# Shaping a nanobody to an open, polar face of ribosomal protein uL24

This site poses the problem of gripping a surface made largely of strands and loops, rich in glycine and small polar side chains, with a few aliphatic groups among them. Water already satisfies the polar groups, so a binder has to replace those hydrogen bonds and find something to bury. The target is the large ribosomal subunit protein uL24 from Betaproteobacteria, and the binder is a 122-residue nanobody. Every structure here is computed, as is every gain, loss or tie; nothing is measured.

Target sequence: MKKIRKGDSVVLLTGRDKGKQGTVTAVLENKLVIEGVNIYKKSVKPNPAAGVTGGMIDKTMPVHISNVAVVDGNGKPSRVGIKLVDGKKQRFLKTTGATLSA

Starting nanobody: QVQLQESGGGLVQAGGSLRLSCAASGTTSRLYSMGWYRQAPGKEREFVATIFSGGTTAYADSVKGRFTISRDNAKNTVYLQMNSLKPEDTAVYYCAVRLRYTSGGYYGYFYWGQGTQVTVSS

Co-folded model of the target and the binder:
Amino acid sequence: MKKIRKGDSVVLLTGRDKGKQGTVTAVLENKLVIEGVNIYKKSVKPNPAAGVTGGMIDKTMPVHISNVAVVDGNGKPSRVGIKLVDGKKQRFLKTTGATLSA
Amino acid sequence: QVQLQESGGGLVQAGGSLRLSCAASGTTSRLYSMGWYRQAPGKEREFVATIFSGGTTAYADSVKGRFTISRDNAKNTVYLQMNSLKPEDTAVYYCAVRLRYTSGGYYGYFYWGQGTQVTVSS
């Protein structure tokens, strides 16, 4: 069971985007794509056949999971634990004990 | 700034149900979570449930399985469906929202509603 999943709210712990929060939109092996975080300007070539106009766009790049924490219900960074509830593994926030959805 | 309006509280018999609503208005473009807290007389305010903008939900253990949080993103409204209510659920329920903060802070600013009373009689 992955500790950080698509749909989670997370905060950056390090780097130029330290303290920024966002929603996880994709989970890679050891990296996360986070909406609104780690954005770079990318020059995109026009491609009319694919409907691409070209120019400068914002591109969200993956962030290593070690630099990210899930945000708890009180707005604080939290580590995620795994516990058994009724025979099923469930994620929980270590700061508050709150159970996260799948 | 954000304004919050709770509704749906009231008196209900144990085992019954209530549905709370909270509508957010104002500067809502950066909302990243909406949730519920409660405070019983003489006790500290405690976390109940939250829903994050990406759809992940979180619940306190005391309400897991009985309460369901949901939201209507178009209306910036969060709901708390409370089933199988117990006298120990009696409290003032507060809606709380957090805005995403992109500079100088990481948790966003908290906005609180005025609260709505829920009373569960035995």

Numbering runs sequentially along each chain and follows no antibody scheme. All changes are in the binder, and each mutant is built on the running best.

In the starting model, CDR2 runs alongside the target's T99 to S101 and also meets its G7, D8 and S9. Binder Y32 in CDR1 lies over target S9, Q21 and V71. CDR3 reaches target G19, Q21 and the loop around N74, while framework residues meet target G73 and K83.

## G54L

G54L likely makes the nanobody a looser binder than the running best, here the starting design. The CDR2 glycine only grazes target G7 and T23, and the mutant cannot be placed reliably. Leucine may crowd this spot or restrict a backbone that needs glycine's freedom.

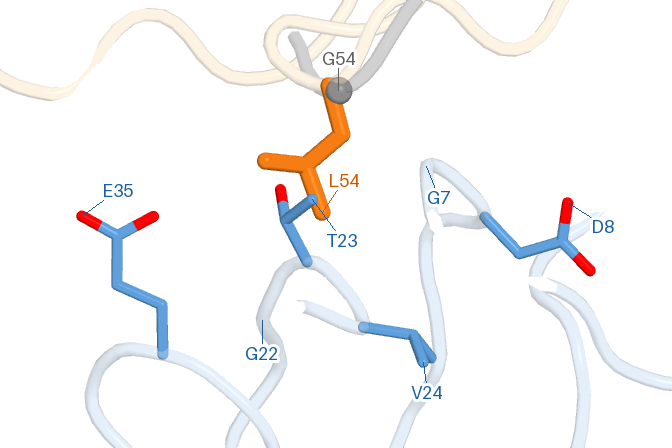
G54L is overlaid on the earlier pose near target G7, D8 and T23, with the old side chain gray, the new one orange and target residues blue. Each close-up shows one of several predicted models, with close polar atoms joined by dashes; the text counts only contacts that most of the models share.

## F52H and Y106W

With F52H and Y106W in place, the binder is predicted to underperform the running best. Originally, F52 in CDR2 rests against target S9, and Y106 in CDR3 covers target V11 and G19 while its backbone bonds to Q21. The mutant has no dependable pose, and the two changes cannot be judged separately.

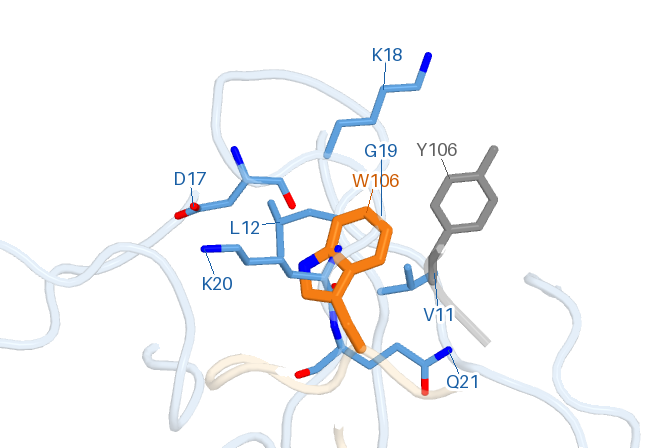
Y106W is overlaid on the earlier pose beside target V11, G19, K20 and Q21.

## F52V and Y59H

The computed verdict on F52V with Y59H is destabilizing for binding. Valine removes the ring over target S9, and histidine replaces a CDR2 tyrosine whose backbone pairs with target T99. Both shrink the available packing surface, a possible cause, though the mutant's placement is too uncertain to check.

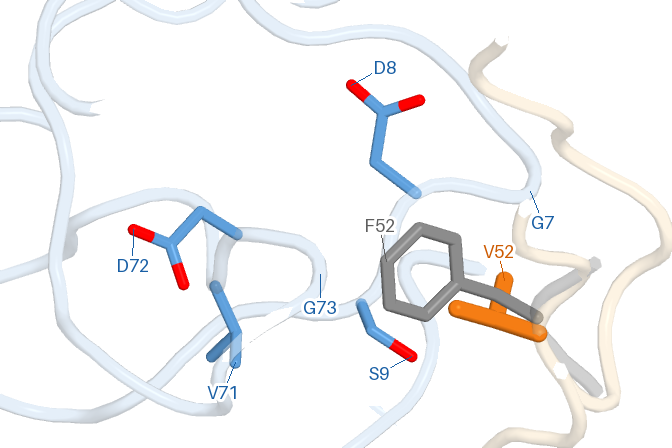
F52V is overlaid on the earlier pose near target S9, V71 and G73.

## Y59W

Predicted binding after Y59W is stronger, and this mutant becomes the running best. Tryptophan keeps the backbone hydrogen bond with target T99 and adds side-chain contact with T99, L100 and S101, although binder K64 loses its contact with T99. The broader ring probably helps by covering a stretch that tyrosine holds only through its backbone.

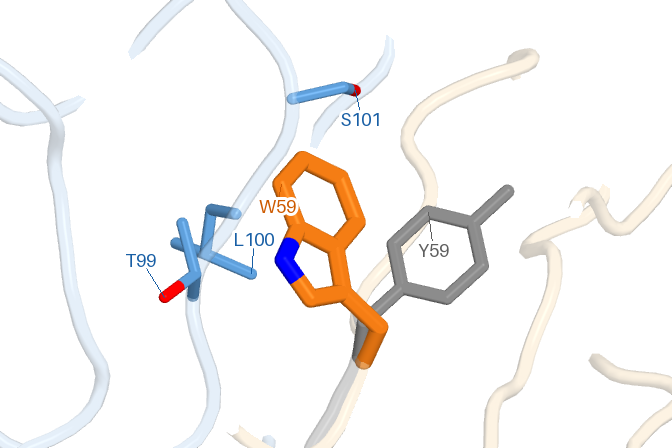
Y59W is shown with target T99, L100 and S101.

## F52Y, G54L and G105A

Together, F52Y, G54L and G105A strongly disfavor binding in the prediction. They add a hydroxyl to the ring over target S9 and replace glycines that skim target G7 and T23 (position 54) and G19 (position 105, in CDR3). No trustworthy pose results. G54L is a suspect, since it also fares poorly alone.

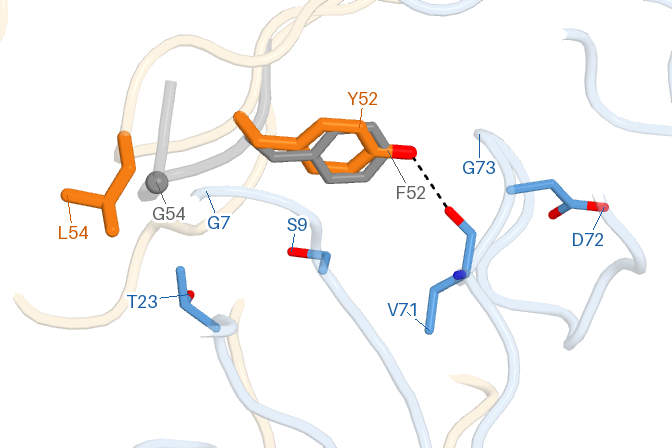
F52Y and G54L are shown near target G7, S9, T23 and V71.

## T57I and Y107L

Once T57I and Y107L are introduced, the nanobody becomes a tighter binder in the model, and both are carried forward. In CDR2, isoleucine gives up threonine's side-chain hydrogen bond to target S101 but keeps the backbone bonds. In CDR3, position 107 leaves target G75 and K76 and settles against Q21, while binder Y106 loses its bond to Q21. Either change could supply the gain, but the hydroxyl at 57 appears dispensable.

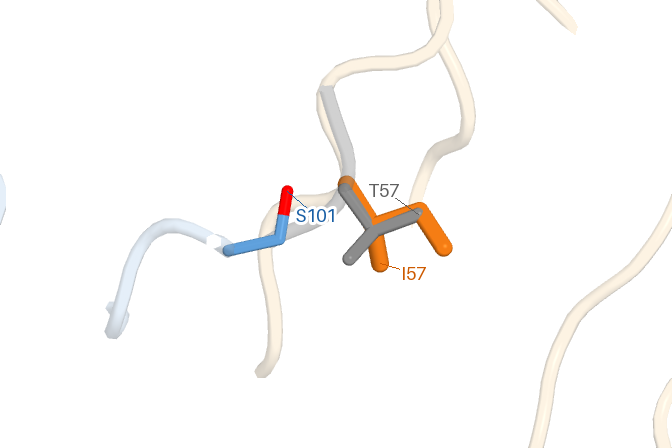
T57I is shown beside target S101.

## F52Y and S53M

F52Y with S53M likely loosens binding relative to the running best. Y52 still covers target S9 and adds a hydrogen bond to the backbone of V71. Next door, methionine loses serine's hydrogen bond to target T23 and only brushes T23 and E35, and binder L107 leaves target Q21. These losses may outweigh the new bond.

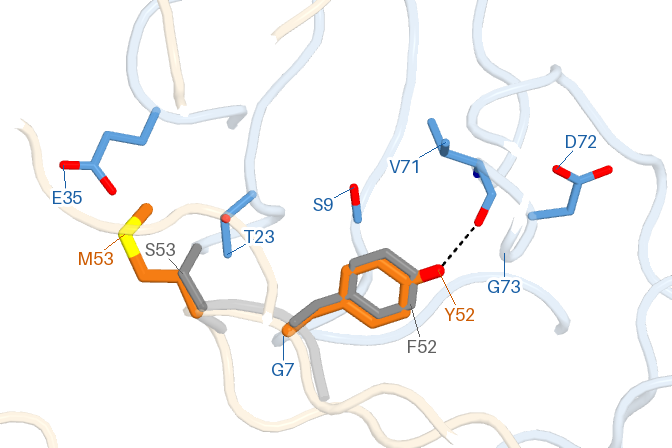
F52Y and S53M are shown with target S9, T23, E35 and V71.

## G54E

With G54E in place, the binder is expected to underperform the running best by a wide margin. Glycine's light contact with target G7 and T23 gives way to a complex that cannot be modelled with confidence. Nearby target D8 might repel glutamate, but uncharged leucine also suffers here, so size or backbone shape is the likelier common cause.

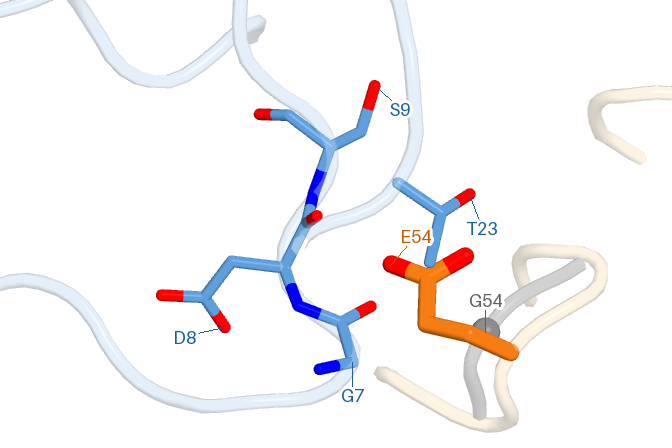
G54E is overlaid on the earlier pose near target G7, D8, S9 and T23.

## A58L

For A58L, the computed verdict is stabilizing for binding, and the change is kept. The CDR2 alanine hardly reaches target T99 and L100, whereas leucine nestles against D72, L93 and L100. Binder G104 gains a backbone bond to target K20. The gain comes despite binder S53 losing its bond to target T23 and binder D61 losing its links to target K83 and T99. Burying leucine against the target's own leucines plausibly outweighs those polar contacts.

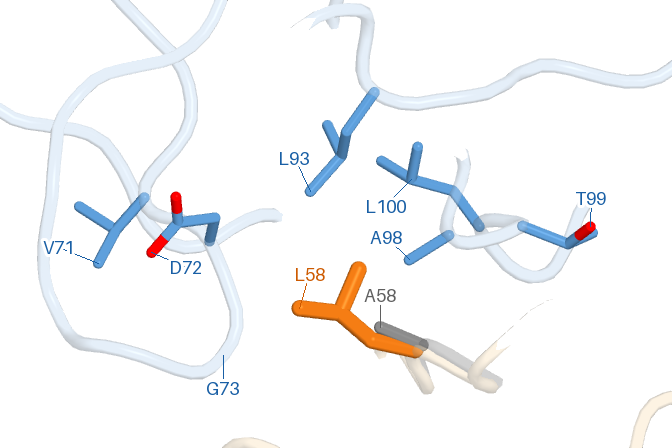
A58L is shown among target D72, L93, A98, T99 and L100.

## G105S

Predicted binding after G105S is about the same, so the running best stands. Glycine's backbone pairing with target Q21 disappears, leaving serine in slight contact with G19, and binder R100 and G104 lose hydrogen bonds nearby. Salt bridges form from binder D61 to target K83 and from binder R100 to target E35, perhaps balancing the losses.

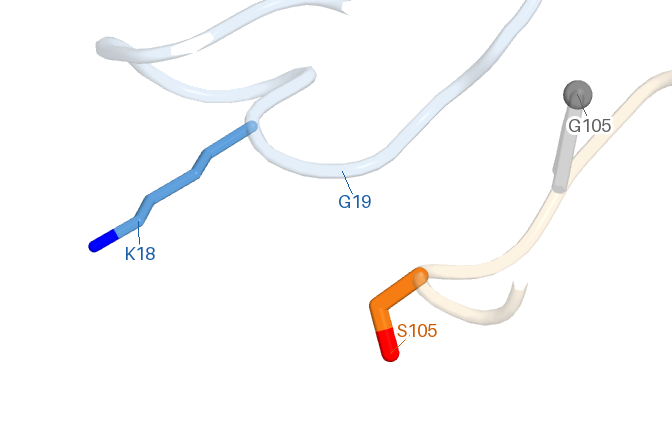
G105S is shown near target K18 and G19, with the old binder overlaid on the new pose.

## F52Y and G55Y

F52Y and G55Y, both in CDR2, heavily disfavor binding in the model. Y52 stays over target S9 and bonds to the backbone of V71 and D72. Y55, like the glycine before it, only skims target G7 and S101. The contacts do not explain so large a drop; replacing another glycine may strain the loop.

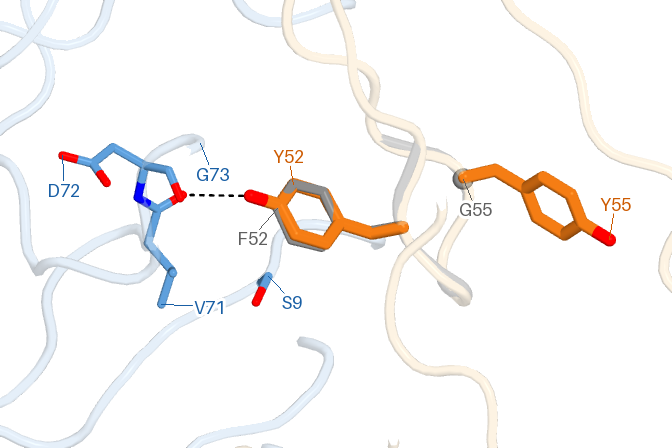
The F52Y and G55Y mutant is shown near target S9, V71, D72 and G73.

## Y106M

Once Y106M is introduced, the nanobody is predicted to be neither a tighter nor a weaker binder, and the change is not kept. Tyrosine lies against target G19 and K20, while methionine finds no lasting contact. Binder R100 and G104 again lose hydrogen bonds, and binder D61 regains target K83. The ring seems to add little net benefit in this arrangement of CDR3.

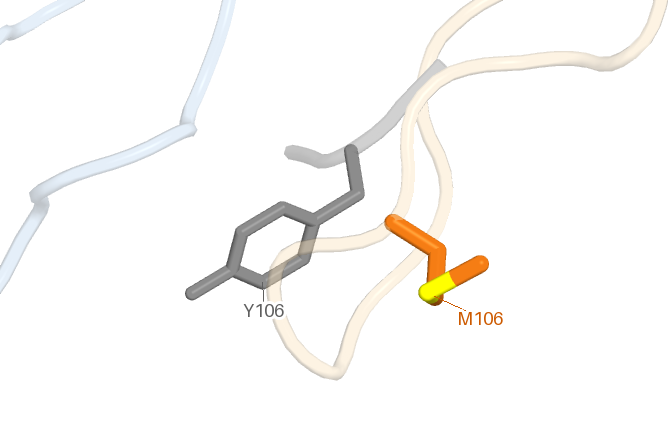
Y106M is shown with the old binder overlaid on the new pose and no target residue close enough to draw.

## Y101D, S103N and G105D

Y101D, S103N and G105D likely make the nanobody a tighter binder, and all three enter the running best. CDR3 positions 101 and 103 have no persistent target contact before or after, and D105 trades glycine's backbone bond with target Q21 for a light touch on G19. Elsewhere, binder Y106 gains contact with target Q21 and binder D61 bridges to target K83. The changed residues' contacts do not account for the gain, which may reflect a reshaped loop.

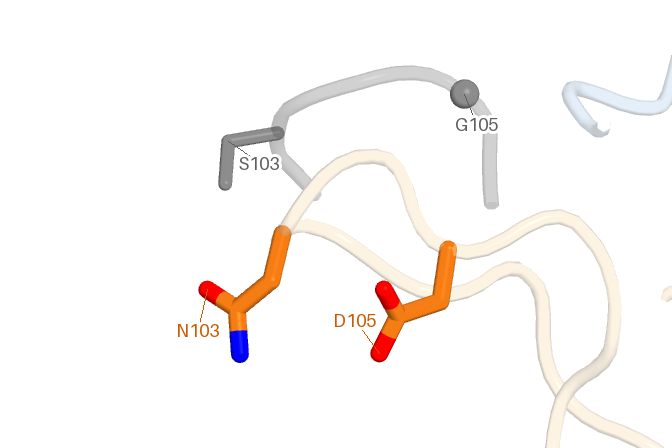
G105D and S103N are shown with the old binder overlaid on the new pose and no target residue close enough to draw.

## G54L on the current background

With G54L in place, the binder falls far below the running best in the prediction. This time leucine has a defined position against target G7 and T23, and binder R30 gains a salt bridge to target E35. However, binder T56 loses a hydrogen bond to target D8. The side chain apparently makes its contacts at the cost of disturbing CDR2.

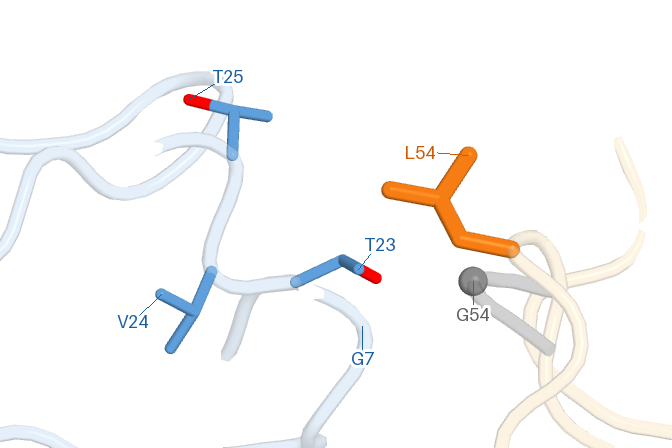
G54L is shown beside target G7, T23, V24 and T25.

## Y32L, F52Y and L58E

The computed verdict on Y32L, F52Y and L58E is strongly destabilizing. The binding geometry becomes unreliable. Y32L removes a ring that bonds to target S9 and covers S9 and Q21, while F52Y keeps the other ring at S9. L58E puts a carboxylate where leucine meets target L93, L100 and the acidic D72. Lost packing and charge repulsion are both plausible, but neither is isolated.

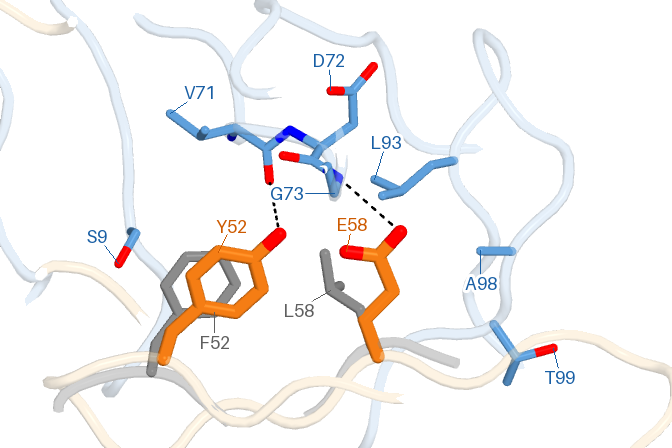
L58E and F52Y are shown near target S9, D72, L93 and A98.

## Y32N, W59Y and L107Y

Predicted binding after Y32N, W59Y and L107Y is much weaker. N32 loses the hydrogen bond to target S9 and scarcely reaches S9 or Q21. Y59 keeps its backbone bond but no longer covers target T99 and S101, and binder I57 loses a bond to S101. Y107 returns to target G75 and K76. Reduced aromatic coverage at both 32 and 59 probably contributes.

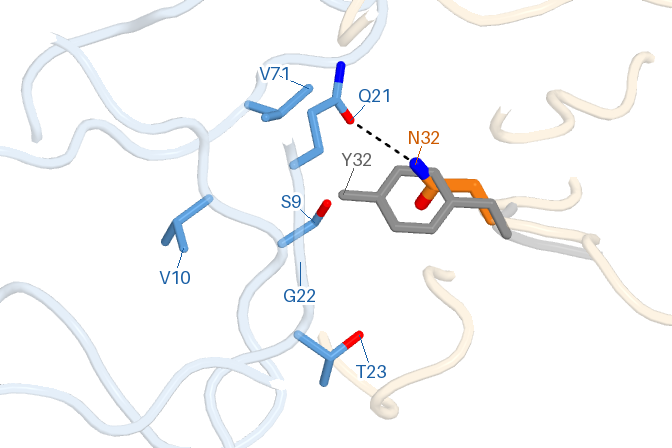
Y32N is shown with target S9, Q21, G22 and T23.

## Y32R, R100Q and D105Y

Y32R, R100Q and D105Y together disfavor binding in the model. R32 bonds to target S9, T23 and the backbone of G22, but trades tyrosine's packing against S9 and Q21 for contact with G22. In CDR3, two marginal positions engage: Q100 bonds to the backbone of target Q21, and Y105 lies against G19 and K20. Binder F110 leaves target N74. The new hydrogen bonds may be poor compensation for the ring at 32.

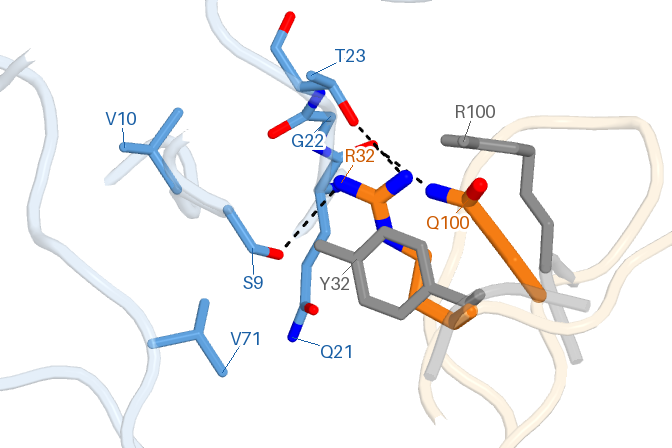
Y32R and R100Q are shown near target S9, Q21, G22 and T23.

## F52Y, D105A and Y106W

Once F52Y, D105A and Y106W are introduced, the nanobody becomes a tighter binder by prediction, and this mutant takes over as the running best. Y52 covers target S9 as phenylalanine does. Position 105 moves from the edge of target G19 onto G36, and W106 leaves V11 and G19 to lie against Q21 and pair with its backbone. Binder N103 now pairs with the backbone of target G36, and binder L58 also reaches target A98. A repositioned CDR3 may explain the gain. No single change can be credited, and both F52Y and Y106W also occur in poorer mutants.

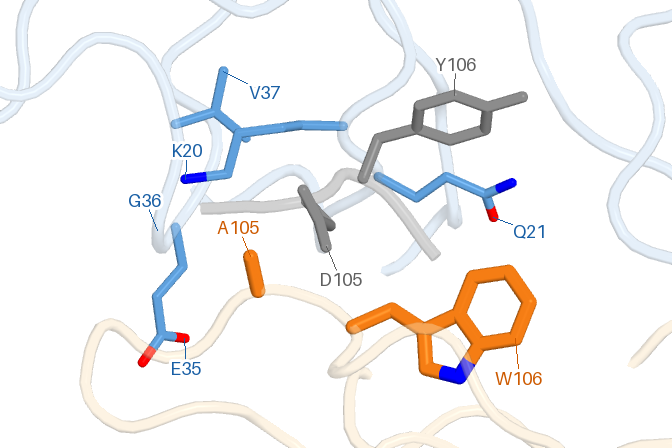
Y106W and D105A are shown near target Q21, E35 and G36, with the old binder overlaid on the new pose.

## Y32Q

Y32Q likely makes the nanobody a looser binder than the running best, so tyrosine stays. Glutamine preserves the hydrogen bond to target S9 but loses the packing against S9 and G22 and the bond to G22's backbone. Binder N103 also lets go of target G36. This lone change suggests that the bond to S9 cannot substitute for the whole tyrosine.

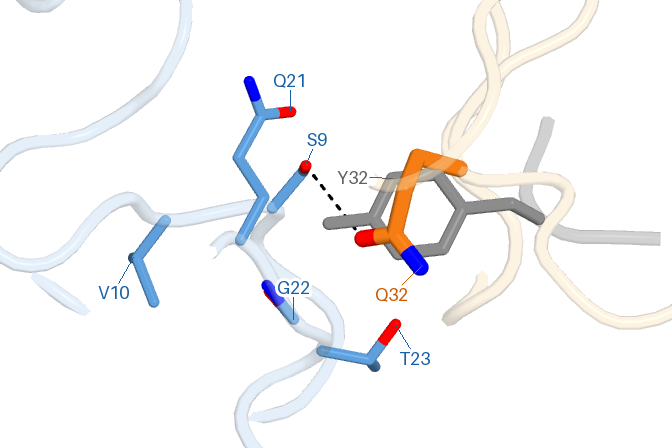
Y32Q is shown with target S9, Q21, G22 and T23.

## The resulting design

The best design overall is the F52Y, D105A and Y106W mutant. Relative to the start, it carries F52Y, T57I, A58L, Y59W, Y101D, S103N, G105A, Y106W and Y107L. It is predicted to bind far better, with a confidently modelled interface.

Final nanobody: QVQLQESGGGLVQAGGSLRLSCAASGTTSRLYSMGWYRQAPGKEREFVATIYSGGTILWADSVKGRFTISRDNAKNTVYLQMNSLKPEDTAVYYCAVRLRDTNGAWLGYFYWGQGTQVTVSS

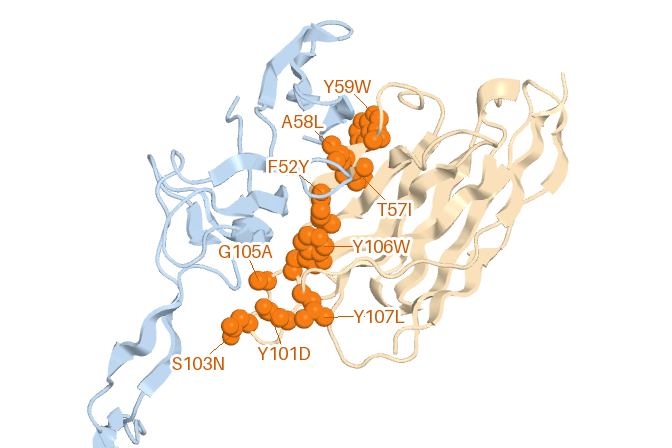
The whole final complex shows the target in pale blue and the binder in pale orange, with side chains that differ from the start as orange spheres.

## What this target wants

The predictions favor a CDR2 that pairs with the target's backbone and adds nonpolar bulk alongside it. Binder positions 57 and 59 supply the backbone bonds to target S101 and T99, and T56 anchors to target G7 and D8. The best-supported gains, each from a single change, are leucine at 58 against target L93 and L100, and tryptophan at 59 over target T99 and S101.

Around target S9, the models favor aromatic rings: tyrosine at binder 32, which combines packing with hydrogen bonds, and phenylalanine or tyrosine at 52. Framework Y37 and F47 cover target G73.

CDR3 is more tolerant and appears to work as a unit. Its favored arrangement places binder N103 and A105 at target G36, W106 at target Q21, R100 at target E35 and F110 at target N74, though these assignments are less certain.

The predictions argue most clearly against replacing binder G54 or Y32. Bulk at binder 55, acid at 58 and smaller side chains at 52 also appear only in poorer mutants, always alongside other changes. Extra hydrogen bonds and salt bridges are an unreliable guide here, since they also turn up in mutants predicted to bind less well.